The target was a phage gp6-like head-tail connector protein from Clostridium botulinum.

Target sequence: MNTEKLEVLVNNIIENEYYHLKDNSFENIVTEPVDIILKKLIEKLPKHKDILFELDDAIGEVISNLAIFYFKKGVKTGTTNLKFLGDIKTI

Starting minibinder sequence: MEDLIDRYDSLARQAMDFVDHPDDYDRDQAWEILFSLKRLRRRLRYYALRAKHQGDPDRYYIYRQYYRRARRLVRLLRRFIARLIA

The predicted pose of the binder on its target:
Amino acid sequence: MNTEKLEVLVNNIIENEYYHLKDNSFENIVTEPVDIILKKLIEKLPKHKDILFELDDAIGEVISNLAIFYFKKGVKTGTTNLKFLGDIKTI
Amino acid sequence: MEDLIDRYDSLARQAMDFVDHPDDYDRDQAWEILFSLKRLRRRLRYYALRAKHQGDPDRYYIYRQYYRRARRLVRLLRRFIARLIA
Repeated sequence: MNTEKLEVLVNNIIENEYYHLKDNSFENIVTEPVDIILKKLIEKLPKHKDILFELDDAIGEVISNLAIFYFKKGVKTGTTNLKFLGDIKTI
Repeated sequence: MEDLIDRYDSLARQAMDFVDHPDDYDRDQAWEILFSLKRLRRRLRYYALRAKHQGDPDRYYIYRQYYRRARRLVRLLRRFIARLIA
């Protein structure tokens, strides 16, 4: 397996671990400020509900994209740091 | 799988109860039903993608179908809540 094929395999493993996360309480906290403002805007501007709900969907997509992006970066950074610590702790 | 589908079934029943008896719900409860369903829709999409990455087409198909149901129900609730506010 060459280096490129190994990197693809590792990236797929990292993405799979991201999709195993089950803590959705953080997602509620992250979206709450948007939910509050969206509710107020829909109540004040009901004629514009369609574009406001589209904005809400776009924000949700941005949150999802950023979360997986930084999860991957965190795993790769942590793997590099753990390798260093493992070398120090070698018997 | 059963936990997430059970949550969908429970929330969908609550949503339809709200549509059938809107006077039993205050405005904050109506919004919370919608927001809970939006979050569940996102989780259903997430688990569908996870099943796809795992090479599990049976689970992918099931979660994708529930995602489509949740998406349609979110659309329905958005219109219903907006009409009640108007």

All structures and binding effects described here were computed, and none was measured.

## Design 1: Arg39 to Ile

Arg39 to Ile, in the binder's second helix, made no difference to predicted binding. The mutation exchanged a long, positive side chain for a branched hydrophobic one. Neither the starting binder nor the variant could be placed reliably on the target, so there were no dependable contacts to compare. The starting sequence remained the working design.

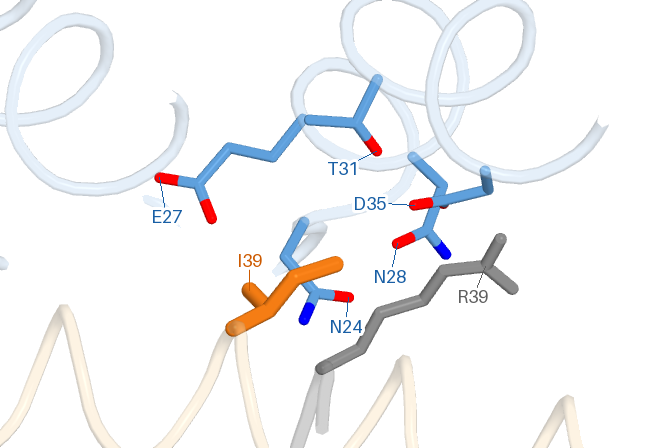
Arg39 to Ile near target Asn24, Glu27, Asn28, Thr31 and Asp35, with the old side chain gray, the new one orange and target residues blue. Each close-up shows one of several predicted models, with close polar atoms joined by dashes; the text counts only contacts that most of the models share.

## Design 2: Trp31 to Ser, Lys38 to Ser, Arg42 to Gly

The predicted consequence of Trp31 to Ser, Lys38 to Ser and Arg42 to Gly was weakened binding. Together they stripped an aromatic ring and two positive charges from the second helix, and glycine also tends to destabilize helices. With the binding position still uncertain, no single mutation or contact could be blamed. All three were discarded.

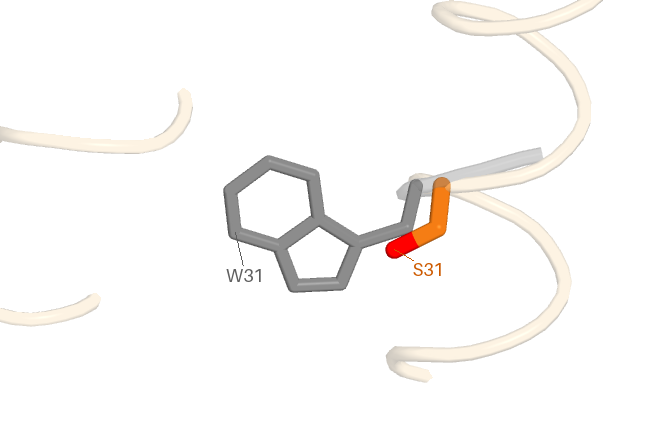
Trp31 to Ser, with the old binder laid onto the new pose and no target residue near enough to draw.

## Design 3: Arg50 to Tyr

The Arg50 to Tyr variant seemed, in the prediction, to bind about as strongly as the working design. Tyrosine offered a flat packing surface in place of a charge further along the second helix, but the binder still found no well-defined position on the target. Arg50 was kept.

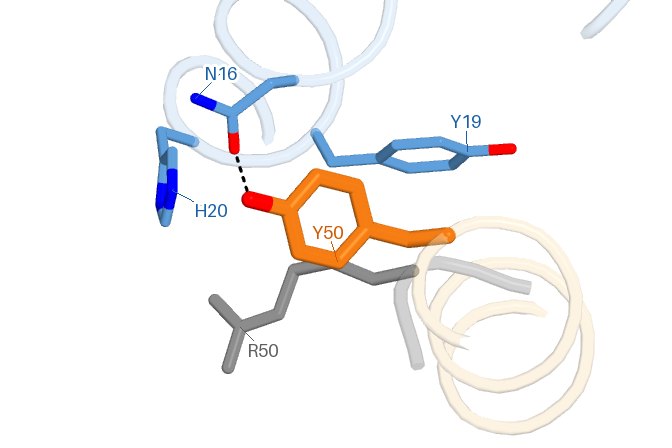
Arg50 to Tyr near target Asn16, Tyr19 and His20.

## Design 4: Tyr47 to His

For Tyr47 to His, the computed call was no difference. This second-helix mutation substituted a smaller, more polar ring. The complex was too uncertain with either residue to reveal what the ring touched, and the tyrosine stayed.

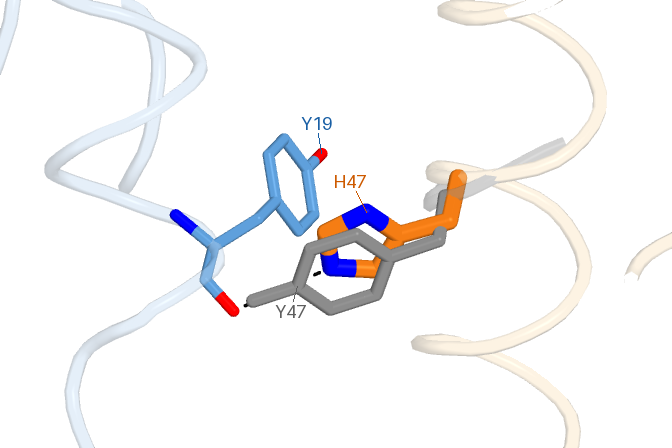
Tyr47 to His near target Tyr19, with the old binder laid onto the new pose.

## Design 5: Trp31 to Arg

Trp31 to Arg resulted in weakened predicted binding, and it was rejected. No trustworthy contacts were available to explain the loss. Because this mutation was made alone, however, it suggested that the broad, largely nonpolar ring of tryptophan supplied something that a flexible, charged side chain could not.

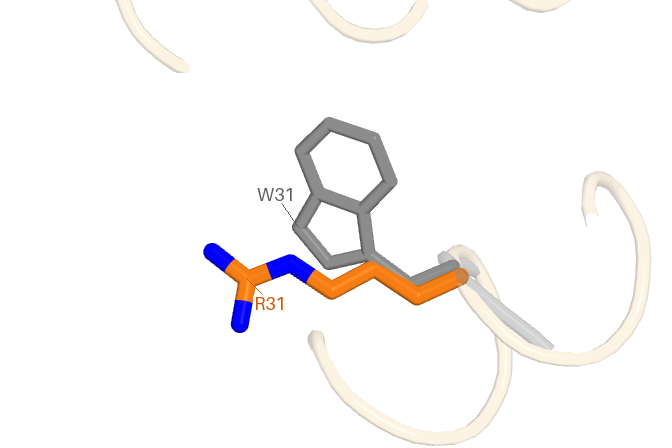
Trp31 to Arg, with the old binder laid onto the new pose and no target residue within drawing range.

## Design 6: Trp31 to Ser, Arg78 to Met

The variant combining Trp31 to Ser with Arg78 to Met appeared to bind less strongly in the computation than the working design. The placement again remained unresolved. Another loss on replacing Trp31 fitted a role for its ring, although removing the charge at position 78, in the third helix, could also have mattered. Neither mutation was retained.

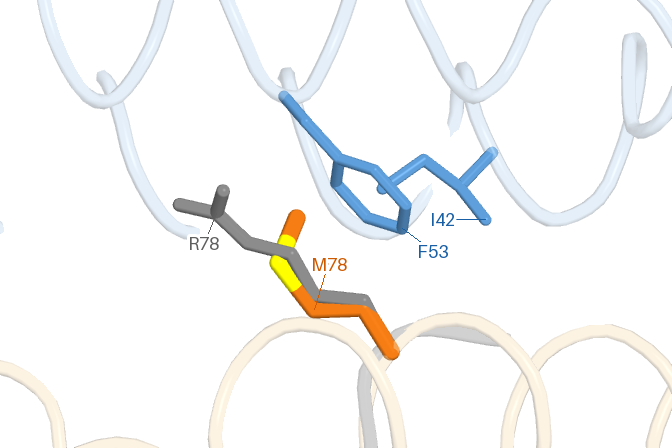
Arg78 to Met near target Ile42 and Phe53, with the old binder laid onto the new pose.

## Design 7: Phe35 to Asn, Ala82 to Met

For Phe35 to Asn with Ala82 to Met, the predicted call was worse. The first mutation made a hydrophobic site in the second helix polar, and the second added bulk to the third helix. Lost packing or crowding was conceivable, but without a credible model of the complex neither could be established. The starting sequence was still the working design.

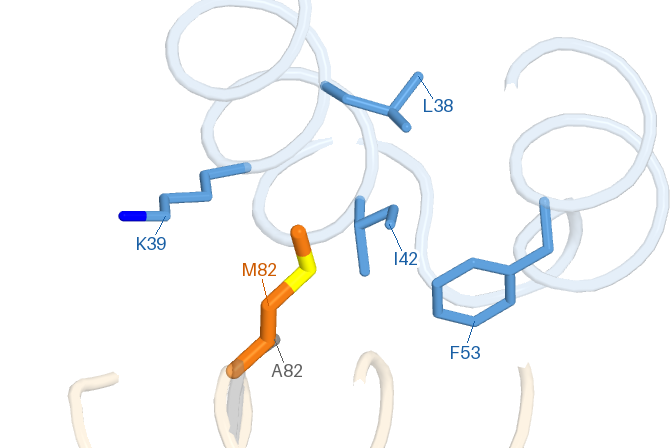
Ala82 to Met near target Leu38, Lys39, Ile42 and Phe53, with the old binder laid onto the new pose.

## Design 8: Lys38 to Arg

The computed consequence of Lys38 to Arg was strengthened binding. The binder, previously without a settled position, now docked in a defined way. From the second helix, Arg38 formed salt bridges with target Asp35 and Asp56, packed against Asp56 and hydrogen-bonded to target Thr31.

Both lysine and arginine are positive, so the gain probably came from geometry. Arginine ends in a flat guanidinium group that donates hydrogen bonds in several directions, which suits a site with several acceptors. This variant became the working design.

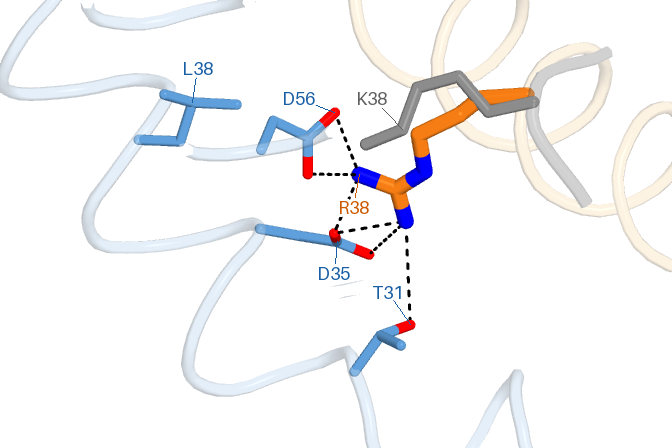
Lys38 to Arg among target Thr31, Asp35, Leu38 and Asp56.

## Design 9: Arg27 to Leu, Leu40 to Ile, His53 to Tyr

With Arg27 to Leu, Leu40 to Ile and His53 to Tyr, the binder was expected to hold the target more strongly than the working design did. All three sites lay in the second helix. Leu27 packed against target Glu43, where arginine had made a salt bridge, and position 40 had no lasting target contact before or after. His53 had rested on target Tyr19, whereas Tyr53 lay against target Phe71 and Lys72.

Elsewhere, the binder's Arg45 exchanged a salt bridge with target Glu61 for packing on Ser64 and a hydrogen bond to Asn65, and the backbone of binder Arg42 bonded to target Ser64. The helix may have seated itself better, though no mutation could be credited separately. All three were carried forward.

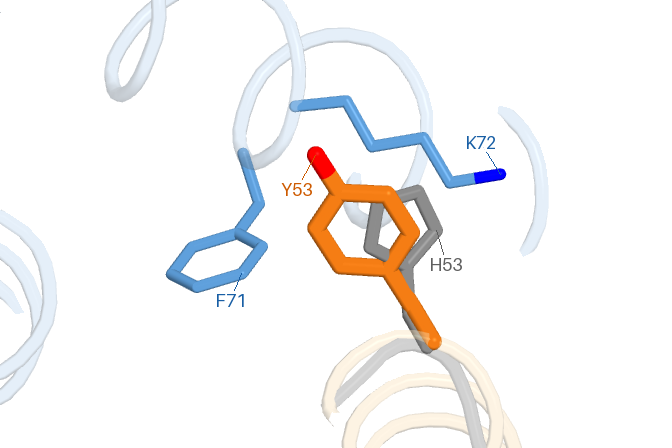
His53 to Tyr beside target Phe71 and Lys72, with the old binder laid onto the new pose.

## Design 10: Arg41 to Gln, Leu49 to Ile

The computed call on Arg41 to Gln with Leu49 to Ile was no difference. In the second helix, Ile49 packed on target Ile68 as leucine had, but neutral Gln41 gave up the salt bridge to target Asp57. The binder's Arg38 took over that partner while losing its bridge to target Asp35. This exchange may have cushioned the loss of a charge. The working design was unchanged.

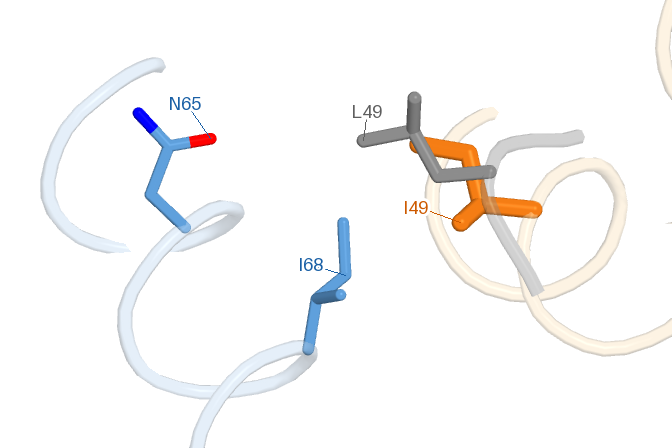
Leu49 to Ile near target Asn65 and Ile68.

## Design 11: Arg42 to Ile

Arg42 to Ile led to strengthened binding in the prediction. Midway along the second helix, arginine had packed on target Gly60 and Ile63 while forming a salt bridge with target Glu27. Isoleucine lost the bridge but preserved the packing and the backbone hydrogen bond to target Ser64. The binder also gained hydrogen bonds from Arg38 to target Thr31 and from Arg45 to the backbone of target Glu61.

A glycine leaves a shallow hollow on a helix surface, and here an isoleucine lay next to it. A compact hydrophobic side chain plausibly fitted this patch well enough to outweigh the lost charge pair. The mutation joined the working design.

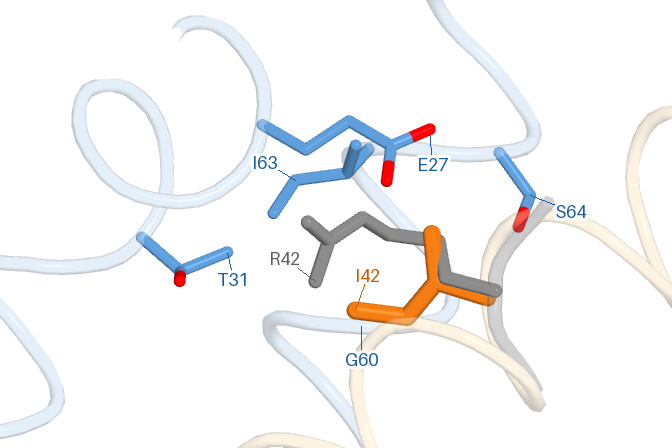
Arg42 to Ile near target Glu27, Thr31, Gly60, Ile63 and Ser64.

## Design 12: Arg39 to Asn, Arg43 to Tyr

The variant carrying Arg39 to Asn and Arg43 to Tyr seemed to match the working design in predicted strength. These second-helix arginines had formed salt bridges with target Asp35 and Glu27, respectively. Asn39 instead hydrogen-bonded to and packed on target Glu27 and Thr31, while Tyr43 found no regular partner. Binder Arg38 lost its bond to target Thr31, and binder Arg50 gained a bridge to target Glu15. The new polar contacts may have offset the old ones, and the mutations were not adopted.

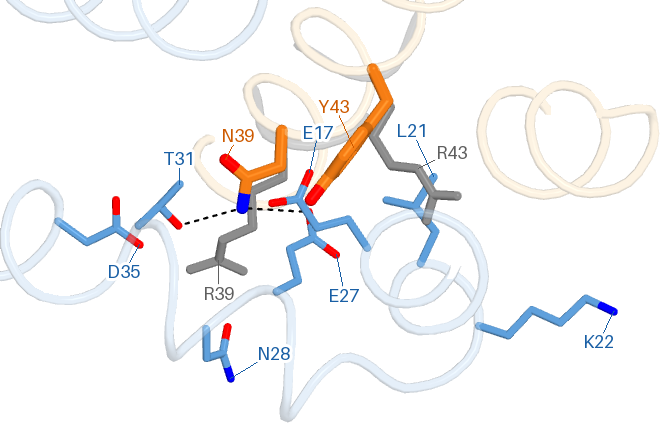
Arg39 to Asn and Arg43 to Tyr near target Glu17, Leu21, Lys22, Glu27, Asn28, Thr31 and Asp35.

## Design 13: Arg38 to Tyr, Arg45 to Ile, Tyr46 to Ser

For Arg38 to Tyr, Arg45 to Ile and Tyr46 to Ser together, the predicted call was far worse. The binder no longer had a reliable position on the target. Arg38 had linked target Thr31, Asp35 and Asp56, Arg45 had hydrogen-bonded to target Asn65 and the Glu61 backbone, and Tyr46 had covered target Ala67, Ile68 and Phe71. The replacements lacked the charge, donor groups and bulk, respectively, for those roles. Their separate effects could not be distinguished, and all were discarded.

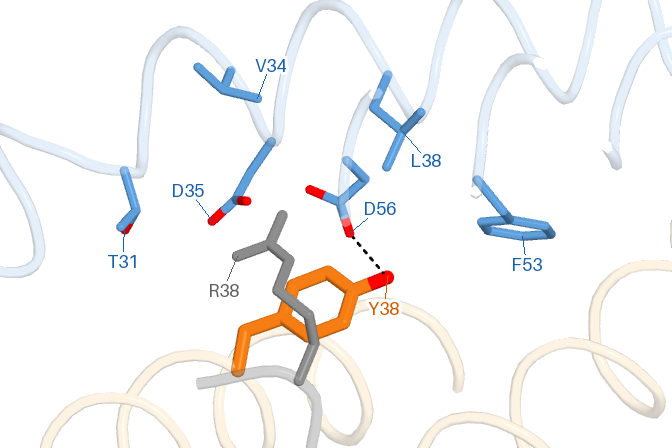
Arg38 to Tyr near target Thr31, Val34, Asp35, Leu38, Phe53 and Asp56.

## Design 14: Trp31 to Tyr, Arg45 to His, Tyr53 to Phe

The modelled consequence of Trp31 to Tyr, Arg45 to His and Tyr53 to Phe was greatly weakened binding. Trp31 had spanned target Lys39, Ile42 and Phe53 and hydrogen-bonded to Glu43, but the smaller tyrosine reached only Lys39. His45 packed on and bonded to target Ser64, without arginine's links to Glu61 and Asn65. Binder Ile85 also lost contact with target Pro46.

Phe53 of the binder kept the packing on target Phe71 and Lys72, making positions 31 and 45 the likelier sources of the loss. The working design was retained.

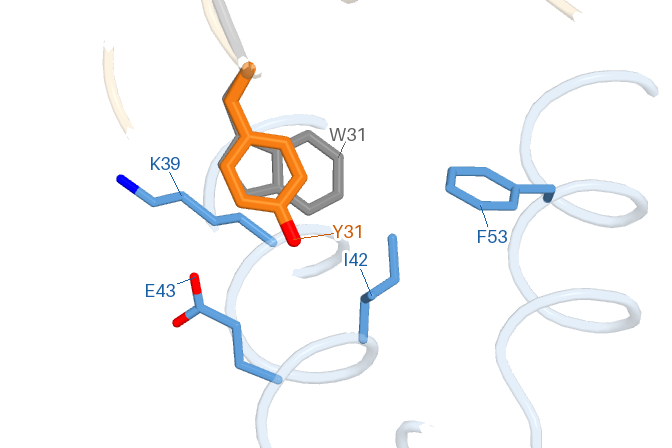
Trp31 to Tyr near target Lys39, Ile42, Glu43 and Phe53.

## Design 15: Leu27 to Tyr

The Leu27 to Tyr variant appeared, by computation, to bind about as strongly as the working design. Near the start of the second helix, leucine had only grazed target Glu43. Tyrosine packed on target Lys39 and Glu43 and hydrogen-bonded to the latter. However, binder Trp31 lost its own bond to that glutamate, and binder Ile85 left target Pro46. The larger residue apparently traded contacts with its neighbors, and Leu27 stayed.

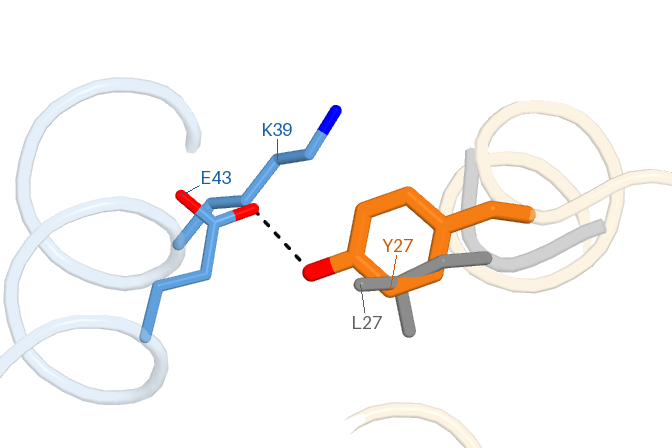
Leu27 to Tyr beside target Lys39 and Glu43.

## Design 16: Arg7 to Lys

The predicted call for Arg7 to Lys was no difference. Both side chains, projecting from the first helix, merely brushed target Asn24. Unlike position 38, this site had no network of partners, which probably explained why the two positive residues were interchangeable here. Arg7 was left in place.

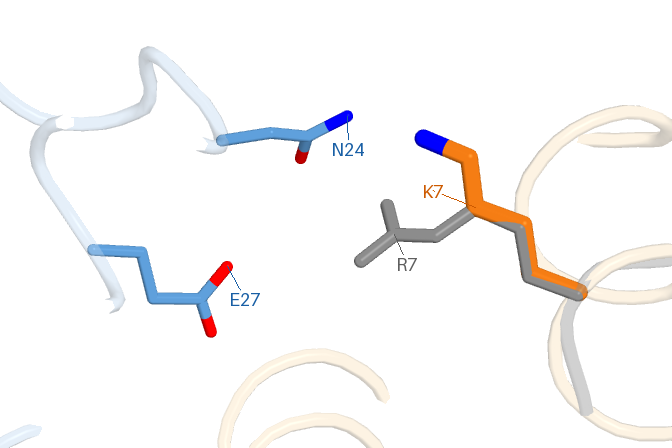
Arg7 to Lys near target Asn24 and Glu27.

## Design 17: Arg38 to Phe, Tyr53 to Glu

Arg38 to Phe with Tyr53 to Glu resulted in greatly weakened predicted binding, and the docking became uncertain again. Phenylalanine could supply neither the salt bridges to target Asp35 and Asp56 nor the hydrogen bond to Thr31. Glutamate put a charge where a ring had packed against target Phe71 and Lys72. Either could have been damaging, although this was the second loss of a defined complex with an aromatic residue at position 38. Both mutations were rejected.

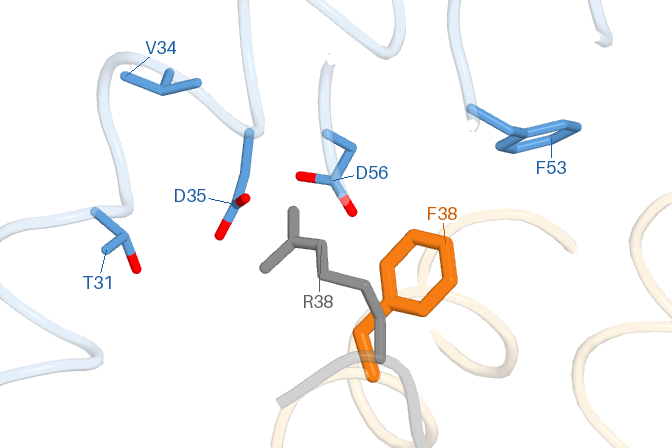
Arg38 to Phe near target Thr31, Val34, Asp35, Phe53 and Asp56.

## Design 18: Leu44 to Phe, Arg50 to Leu

The variant with Leu44 to Phe and Arg50 to Leu was predicted to bind more strongly than the working design. Position 44, in the second helix, made no persistent target contact with either residue. Leu50 kept arginine's packing on target Ile68 and Phe71 and added Glu17 and Tyr18. Binder Tyr46 moved from target Phe71 to pack on and hydrogen-bond with Glu17, and binder Tyr47 bonded to that glutamate's backbone.

Leucine probably suited these largely nonpolar surroundings, but an indirect contribution from Phe44 could not be excluded. Both mutations were kept.

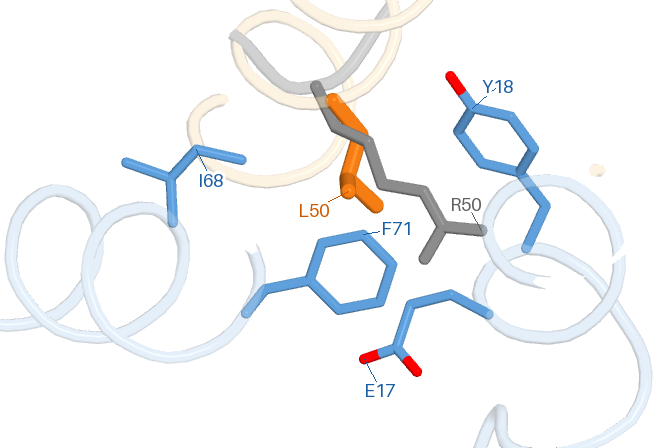
Arg50 to Leu among target Glu17, Tyr18, Ile68 and Phe71, with the old binder laid onto the new pose.

## The final design

Design 18 was the best overall, with a confidently modelled interface and far better predicted binding than the start. It carried Arg27 to Leu, Lys38 to Arg, Leu40 to Ile, Arg42 to Ile, Leu44 to Phe, Arg50 to Leu and His53 to Tyr.

Final sequence: MEDLIDRYDSLARQAMDFVDHPDDYDLDQAWEILFSLRRIRIRFRYYALLAKYQGDPDRYYIYRQYYRRARRLVRLLRRFIARLIA

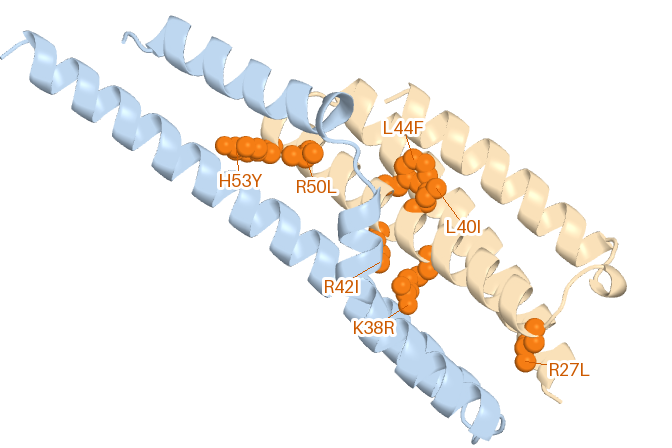
The final complex, with the target pale blue, the binder pale orange and side chains that differ from the start as orange spheres.

## What the predictions favored

The binder's second helix carried most of the interface. The clearest preferences, each shown by a single mutation, were for arginine at position 38, between target Asp35 and Asp56, for isoleucine at 42, over target Gly60 and Ile63, and for tryptophan at 31, which in the later models covered target Lys39, Ile42 and Phe53.

Combined mutations gave less direct support for a long hydrogen-bond donor at 45, facing target Glu61 and Asn65. They also favored tyrosine at 46, leucine at 50 and an aromatic ring at 53, together covering the target surface around Tyr18, Ile68 and Phe71.

The predictions argued against replacing Trp31, putting an aromatic residue at 38, or shortening Arg45, and more tentatively against small or charged substitutes for the rings at 46 and 53. The substitutions tried at 7, 39, 41, 43 and 49 were tolerated. Overall, the models favored arginine where the target's acidic groups clustered and hydrophobic side chains where its surface was nonpolar, even at the price of a salt bridge.